Side-chain substitutions in a nanobody designed against cytochrome c

The target was cytochrome c from Gammaproteobacteria: MGQPTASGGTRVVRLFSDPEMIARGARVYRENCARCHGERGEGAPNWRQRGPDGKWPPPPLNGTGHTWHHPLAALRMTIRKGTLAIGGSMPPWKDKLSDEDIDAVIAWFQSQWPDEVYQAWEGIEARARRRASGG

The starting nanobody, numbered sequentially along its chain, was: DVQLVESGGGLVQPGGSLRLSCVASGFIFSDYEIGWVRQAPGKGLEWVSEIFSSRLIHYADSVKGRFAISRDNAKNTLYLQMNRLKPEDTAVYYCARGEIDRGYIEYAGQGTQVTVSS

Modelled complex:
């Protein structure tokens, strides 16, 4: 008998835990995002400071920056719209990546997060979902 | 209201140590990354350190290896242990919440003065 894919036993799995989705996200990330955000989501070397052009460099996506502070809807919207209008350096992706590709990329970079970072994000996401359903 | 109240500053000789505390209220402390920024006389704010958990701690290069940040979520308290202090560490130290490593300060306390002088 096979074990569940997550090392056996009962575990709380992450929202985006499908290995095929994560693998798709890795490919989309490598082709579109890694040039700016680094091969492993580490961000630009100087990401904490605005560049000489006054824009924020690409931040880490690997859990060492501030990405985990934002619920899923905000992560999706940020990728779709980019950040140029708000002083960042990311172009919009809504016309180049499908919604499925965007979710796959999120799945992949969340898979890089330490468990404690993901758990903090889950709390933020749960509160955001409650506000949306109650209001 | 969100409140952050720092304490523990003082006068110390070079090479000495101090421990700063910051008591938080008005928000769920354990849900937030929090840390320290400082302002030396006549200068802008400089990020020092931030913590979410014991496994998620970051330091500015200028303090790495000398300062240790920690938190006690049961007491809503943030700490900064400052060792091997140098005159250039002289500043008002603020406990702060936000993306403080990038200078976005959502909330900060009144500050506590640290003076390192022989």
């Amino acid at each position: 008998m096979g074990q569940p894919t997550a090392s056996g036993g009962t575990r709380v799995v992450r929202l985006f835990s499908d290995p095929e989705m994560i693998a798709r996200g890795a490919r989309v990330y490598r082709e579109n995002c890694a040039r700016c955000h680094g091969e492993r989501g580490e961000g630009a070397p100087n990401w904490r400071q605005r560049g000489p052009d006054g824009k924020w460099p690409p931040p880490p996506l690997n859990g060492t920056g501030h990405t985990w502070h934002h619920p899923l809807a905000a992560l999706r919207m940020t990728i779709r719209k980019g950040t140029l209008a708000i002083g960042g350096s990311m172009p919009p992706w809504k016309d180049k990546l499908s919604d499925e590709d965007i979710d796959a990329v999120i799945a992949w970079f969340q898979s890089q997060w330490p468990d404690e970072v993901y758990q903090a994000w889950e709390g933020i996401e749960a509160r955001a979902r409650r506000r949306a359903s109650g209001g | 209201d969100v409140q952050l109240v720092e304490s523990g500053g003082g006068l110390v000789q070079p090479g000495g140590s101090l421990r700063l505390s910051c008591v938080a209220s008005g928000f769920i402390f354990s849900d937030y990354e929090i840390g320290w920024v400082r302002q030396a006389p006549g200068k802008g704010l400089e990020w020092v350190s931030e913590i979410f958990s014991s496994r998620l701690i970051h330091y500015a290069d200028s303090v790495k290896g000398r300062f240790a940040i920690s938190r006690d979520n049961a007491k809503n308290t943030l700490y900064l242990q400052m060792n091997r202090l140098k005159p250039e560490d002289t500043a008002v130290y603020y406990c702060a919440r936000g993306e403080i490593d990038r200078g976005y300060i959502e909330y900060a306390g009144q500050g506590t003065q640290v003076t390192v002088s022989s």

All structures, and all gains, losses and neutral effects described here, were computed rather than measured.

Together, R102Y and Y104L in the binder's CDR3 loop likely disfavored complex formation relative to the starting design, which served as the template. R102 had rested against target W56, whereas Y104 had no steady partner. The mutant could not be placed reliably, and neither substitution could be blamed alone.

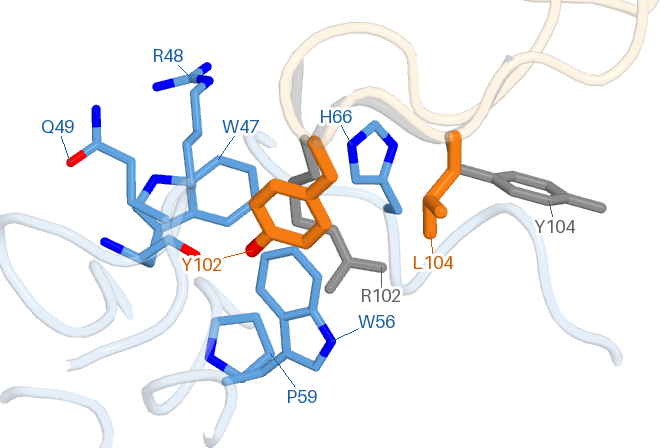
R102Y and Y104L overlaid on the earlier pose near target R48 and W56, with old side chains gray, new ones orange and target residues blue. Here and below, any dashes link polar atoms that lie close in one sampled model; the discussion ignores those that don't recur across predictions.

The binder bearing S53W and L56W in CDR2 was predicted to underperform the template. S53 had hydrogen-bonded to target E116, and L56 had packed against V117 on the same helix. No dependable pose emerged, perhaps because two tryptophans were too bulky there.

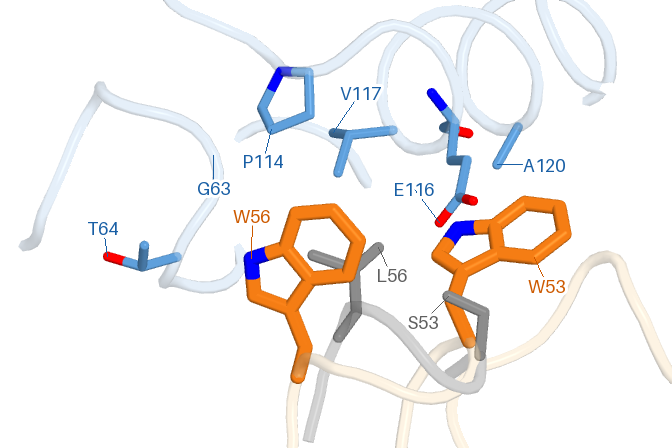
S53W and L56W near target E116 and V117.

In this binder, S53F with D101G sharply reduced predicted binding and left the pose uncertain. The pair removed both the hydroxyl that had bonded to target E116 and the aspartate that had formed a salt bridge with target R48 and a hydrogen bond with H66. Glycine may also have loosened CDR3.

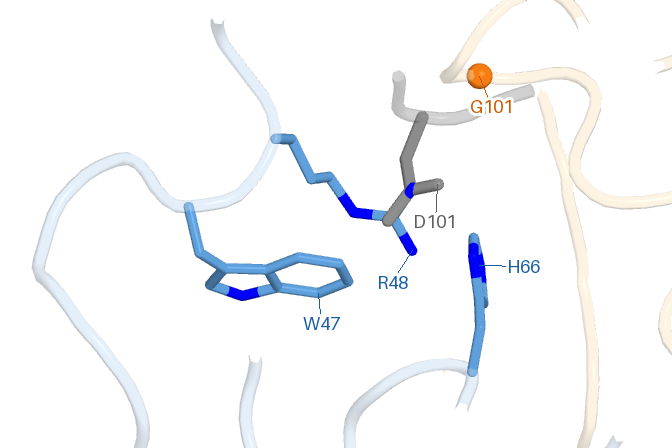
D101G near target W47, R48 and H66.

Carrying E33L and D101S, the nanobody was expected to bind far more weakly than the template. E33, in CDR1, had lain against target W68, and serine could not supply the charge that D101 had offered to R48. The mutant had no trustworthy pose, and either change could have been responsible.

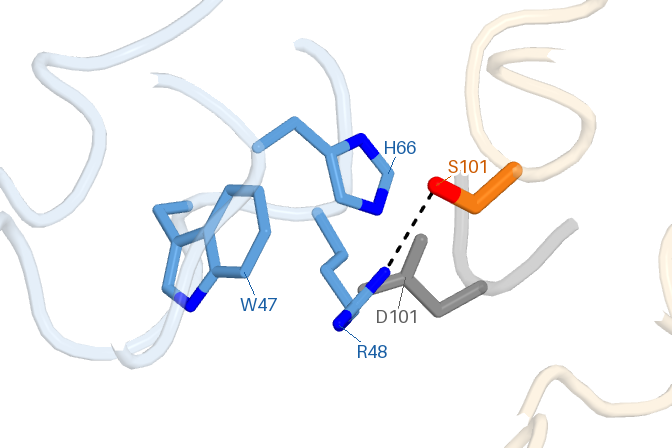
D101S near target W47, R48 and H66.

F52L in CDR2 likely left complex formation unaffected and was not retained. Leucine still met target W68 but exchanged A120 for V117. Binder Y32 and Y104 gained hydrogen bonds to target R127 and W56, respectively, while binder W47 left target R48. An aliphatic side chain apparently sufficed beside W68.

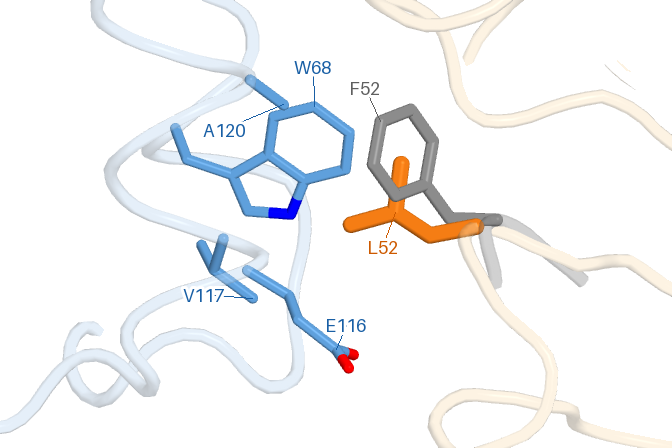
F52L among target W68, V117 and A120.

The mutant bearing F52Y and R102Y fell short of the template in the predictions. F52 had contacted target W68 and A120, and R102 had contacted W56, but the tyrosines could not be located with confidence. The recurrence of R102Y cast suspicion on it without isolating its effect.

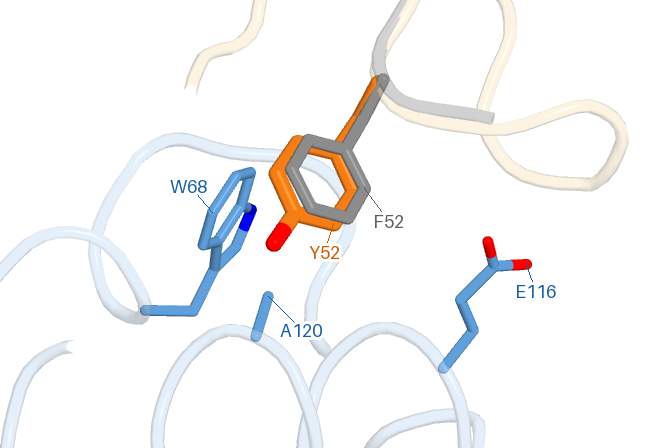
F52Y overlaid on the earlier pose near target W68 and A120.

H58R, at the end of CDR2, boosted modelled binding and was adopted into the template. Histidine had only grazed target R48 and T64, and arginine lay near the like-charged R48, which did not explain the gain. The pose shifted, however: binder D31 gained a salt bridge with target R131 and binder L56 reached W68, possibly outweighing the lost contacts of binder W47 with R48 and S53 with E116.

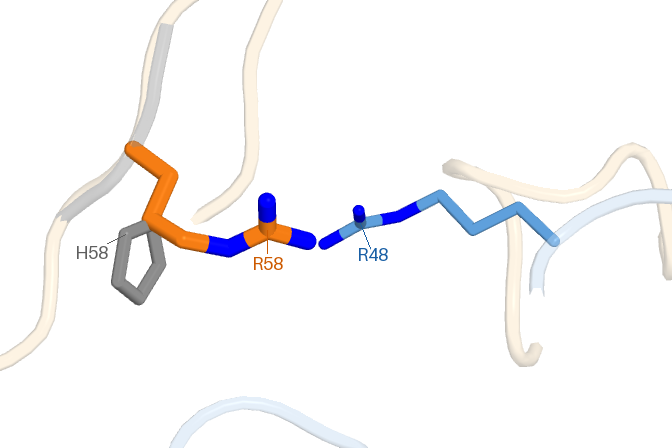
H58R near target R48, with the old binder overlaid on the new pose.

With E50L, at the base of CDR2, the nanobody was predicted to be a weaker binder than the template. Both side chains merely brushed target H66. Binder R58 gained a hydrogen bond to the target T64 backbone, but D31 lost R131 and L56 lost W68. Removing an acid may also have made the approach of R58 to target R48 less favorable.

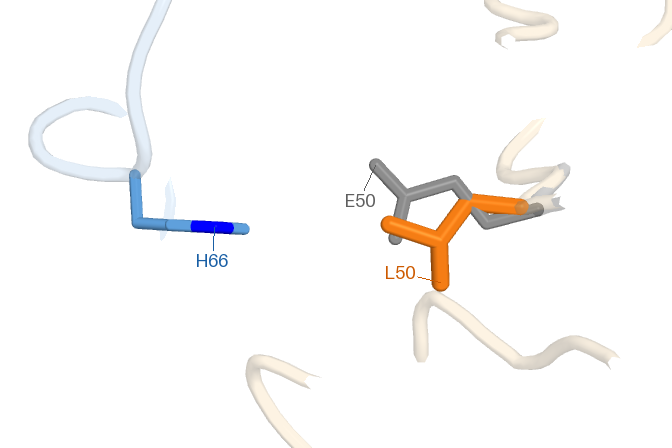
E50L beside target H66.

L56I with R102Y likely disfavored complex formation strongly. L56 had packed against target W68, E116 and V117, and R102 against R48 and W56. Like the earlier mutants containing Y102, this one yielded no reliable pose, although a contribution from isoleucine could not be excluded.

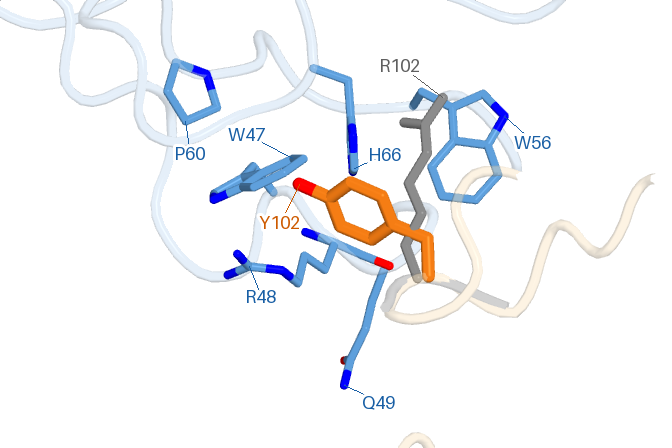
R102Y overlaid on the earlier pose near target R48 and W56.

The binder bearing R58Y underperformed the template in the calculations. Tyrosine removed the positive charge near target R48 but scarcely reached W68. Binder E99 gained a hydrogen bond to target H70 and D101 packed against H66, while R102 lost R48. Relieving the apparent repulsion was evidently not enough.

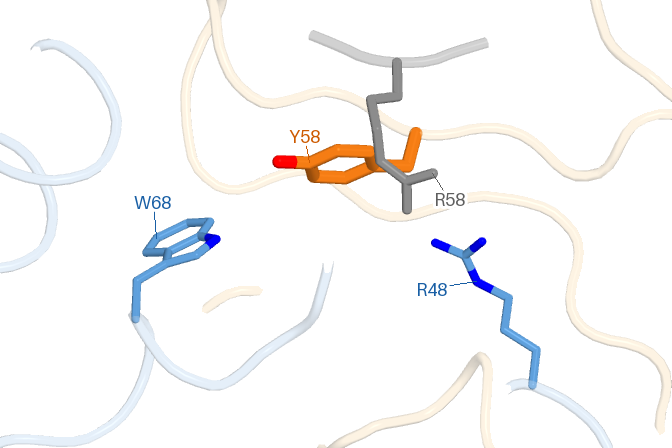
R58Y near target R48 and W68.

In CDR3, I100D strengthened predicted binding and was carried forward. Isoleucine had lacked a steady partner, whereas aspartate made a backbone hydrogen bond to target H66. In the shifted pose, binder E50 formed a salt bridge with target R48 and a hydrogen bond with H66, and binder W47 returned to R48. Meanwhile, D101 released R48 and D31 lost its bridge to R131. The benefit may have come from this rearrangement more than from the new carboxylate directly.

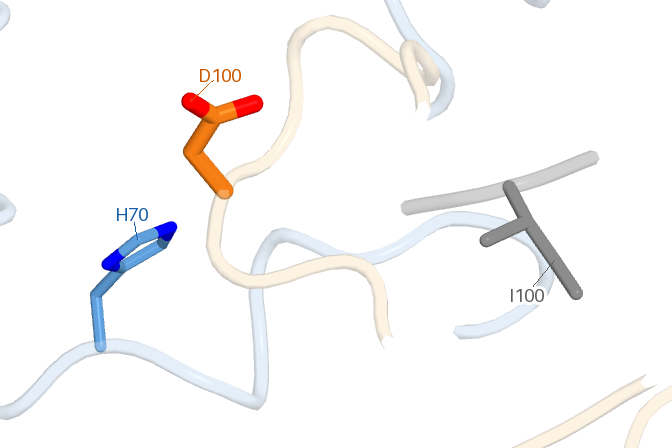
I100D near target H70, with the old binder overlaid on the new pose.

Carrying F52Y and L56I, the mutant was expected to bind more strongly than the template, and replaced it. Y52 kept the contacts with target W68 and A120, while I56 added W68 to the E116 and V117 contacts of leucine. Branching nearer the backbone may have fitted this surface better, though neither substitution was tested alone. Both had fared poorly alongside R102Y, which further implicated that change.

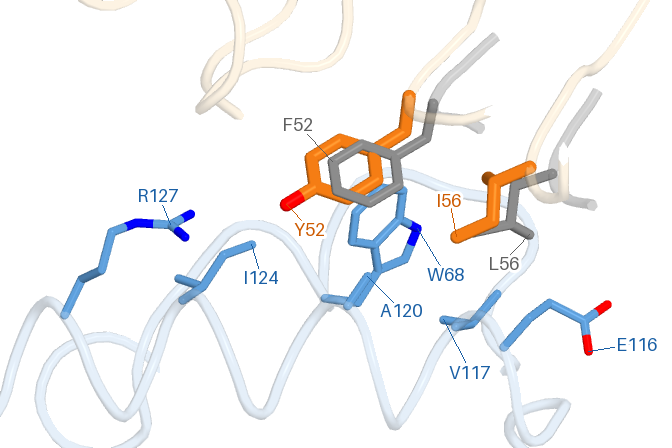
F52Y and L56I against target W68, E116, V117 and A120.

I56R likely hindered complex formation severely. Arginine kept target V117 and hydrogen-bonded to the G63 backbone, but gave up W68 and E116. The pose moved, and despite new contacts with target E116 and I86, binder E33 lost H69 and D100 lost H66. A long, charged side chain seemed ill suited to this largely nonpolar patch.

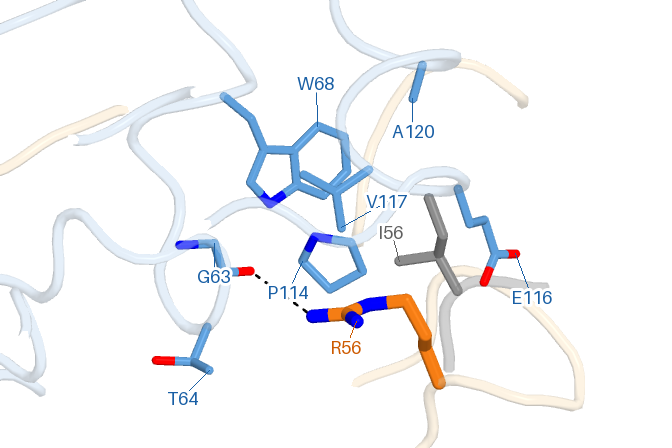
I56R among target G63, W68, E116 and V117.

The binder bearing D100E was predicted to perform like the template, so aspartate stayed. The longer glutamate traded the backbone hydrogen bond to target H66 for packing against H70, and binder D101 lost target P59. Either acid appeared acceptable here.

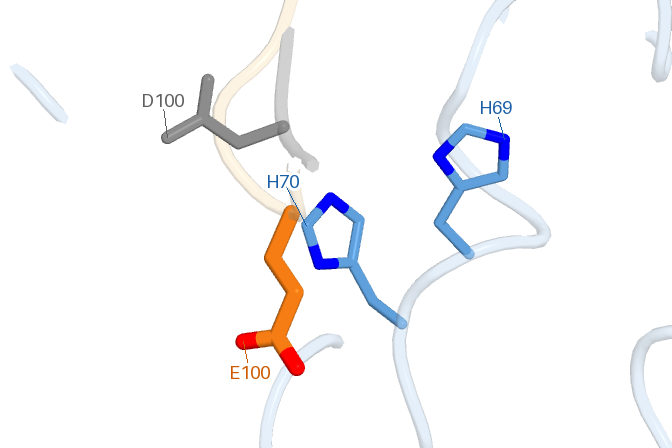
D100E beside target H69 and H70.

In this binder, the CDR3 pair G98S and Y104S improved computed binding, and both joined the template. Like glycine, S98 only skimmed target H66 and H69. Y104 had hardly touched target R48, whereas S104 settled against W56. The smaller residue may have allowed a closer approach, but the two effects were not separated.

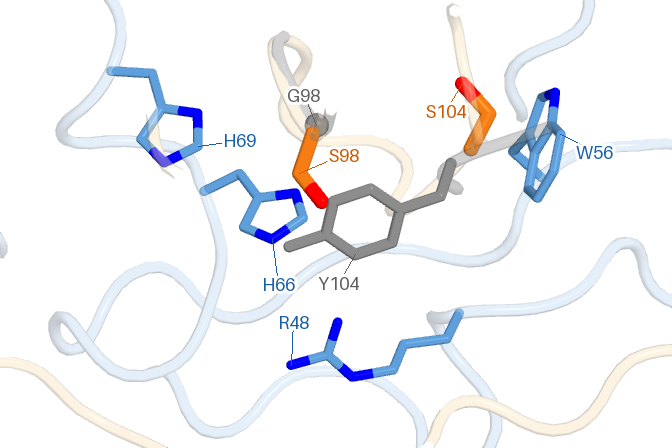
G98S and Y104S near target R48, W56, H66 and H69.

With E33Q and R58T, the mutant was modelled as a weaker binder than the template. Q33 preserved the packing against target W68 and H69 and the hydrogen bond to H69. The short T58, however, lost arginine's contact with target T64 and its hydrogen bond to the G63 backbone. Binder I56 also left W68 and S104 left W56, although E99 gained hydrogen bonds to target H69 and H70. The contacts pointed toward R58T, without ruling out a role for the charge of E33.

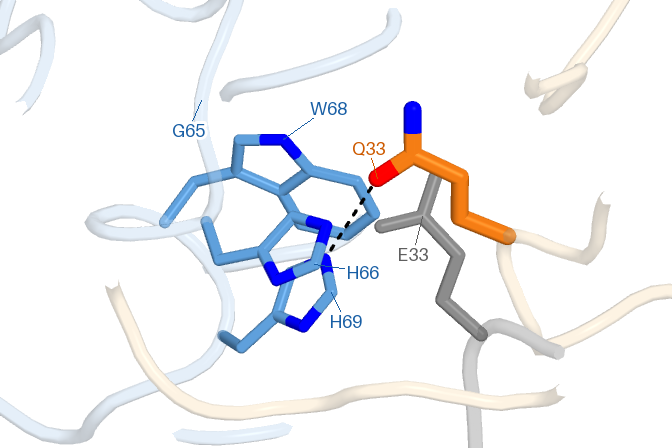
E33Q near target W68 and H69.

S98I likely made no difference to complex formation and was not kept. Isoleucine packed against target H66 and H69, which serine had only grazed. There seemed to be room for a larger residue, but the added contact brought no evident benefit.

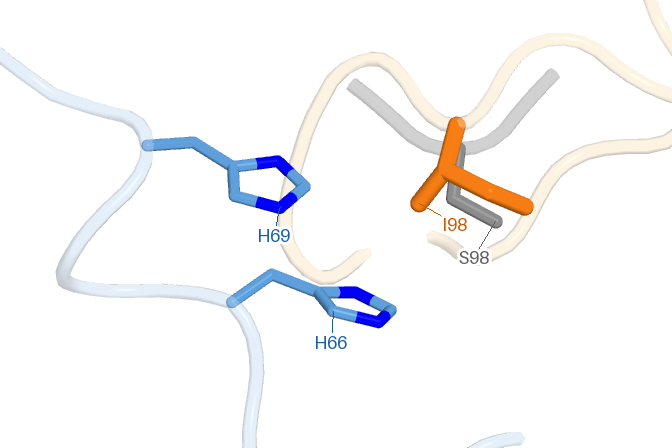
S98I beside target H66 and H69.

The binder bearing D31I and Y52N was predicted to fall far below the template. D31, in CDR1, had formed a salt bridge with R127 on a target helix, and Y52 had covered W68 and A120. No credible pose remained, plausibly because isoleucine lacked the charge and asparagine the nonpolar surface.

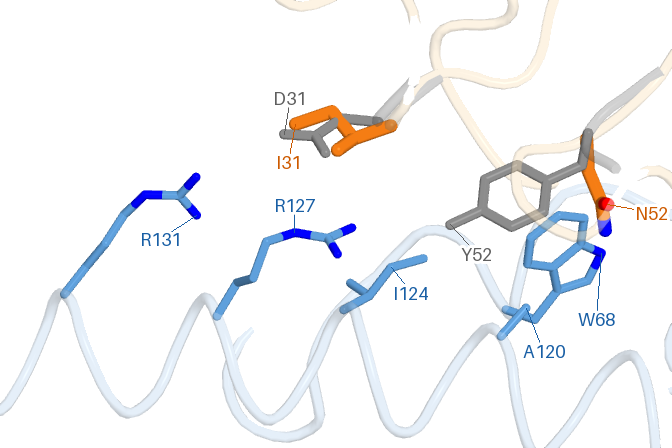
D31I and Y52N overlaid on the earlier pose near target W68, A120 and R127.

The best design, predicted to be far better than the start and modelled with a confident interface, carried F52Y, L56I, H58R, G98S, I100D and Y104S: DVQLVESGGGLVQPGGSLRLSCVASGFIFSDYEIGWVRQAPGKGLEWVSEIYSSRIIRYADSVKGRFAISRDNAKNTLYLQMNRLKPEDTAVYYCARSEDDRGSIEYAGQGTQVTVSS

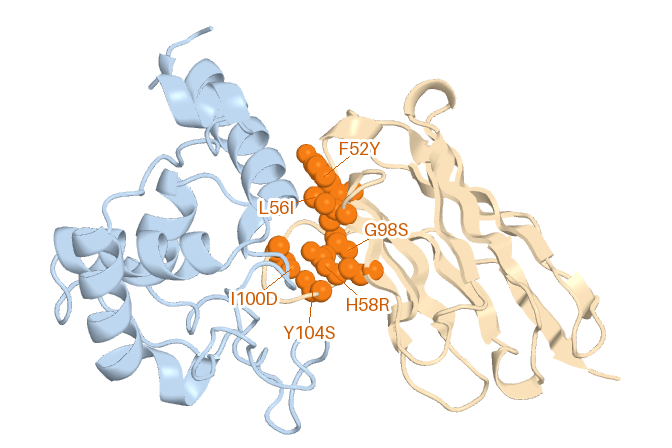
The final complex, with the target pale blue, the binder pale orange and the substituted side chains as orange spheres.

Overall, the predictions favored nonpolar packing over target W68, V117 and A120, supplied by tyrosine at binder position 52 and isoleucine at 56. Around this patch they favored acids: D31 paired with target R127, E50 with R48 and H66, and E33 hydrogen-bonded to H69. Long side chains extended the interface, with binder R58 reaching target G63 and T64, and R55, which was never varied, meeting E116 and Q119. In CDR3, the preferred arrangement had an acid at 100, D101 along the target surface around H66 and H70, and R102 and a small residue at 104 against W56. Position 98 accepted serine or isoleucine.

The predictions argued against arginine at 56, leucine at 50 and tyrosine at 58. On the less direct evidence of paired substitutions, they also discouraged tyrosine at 102, bulky aromatics at 53 and 56, threonine at 58, asparagine at 52, and removal of the acids at 31, 33 and 101.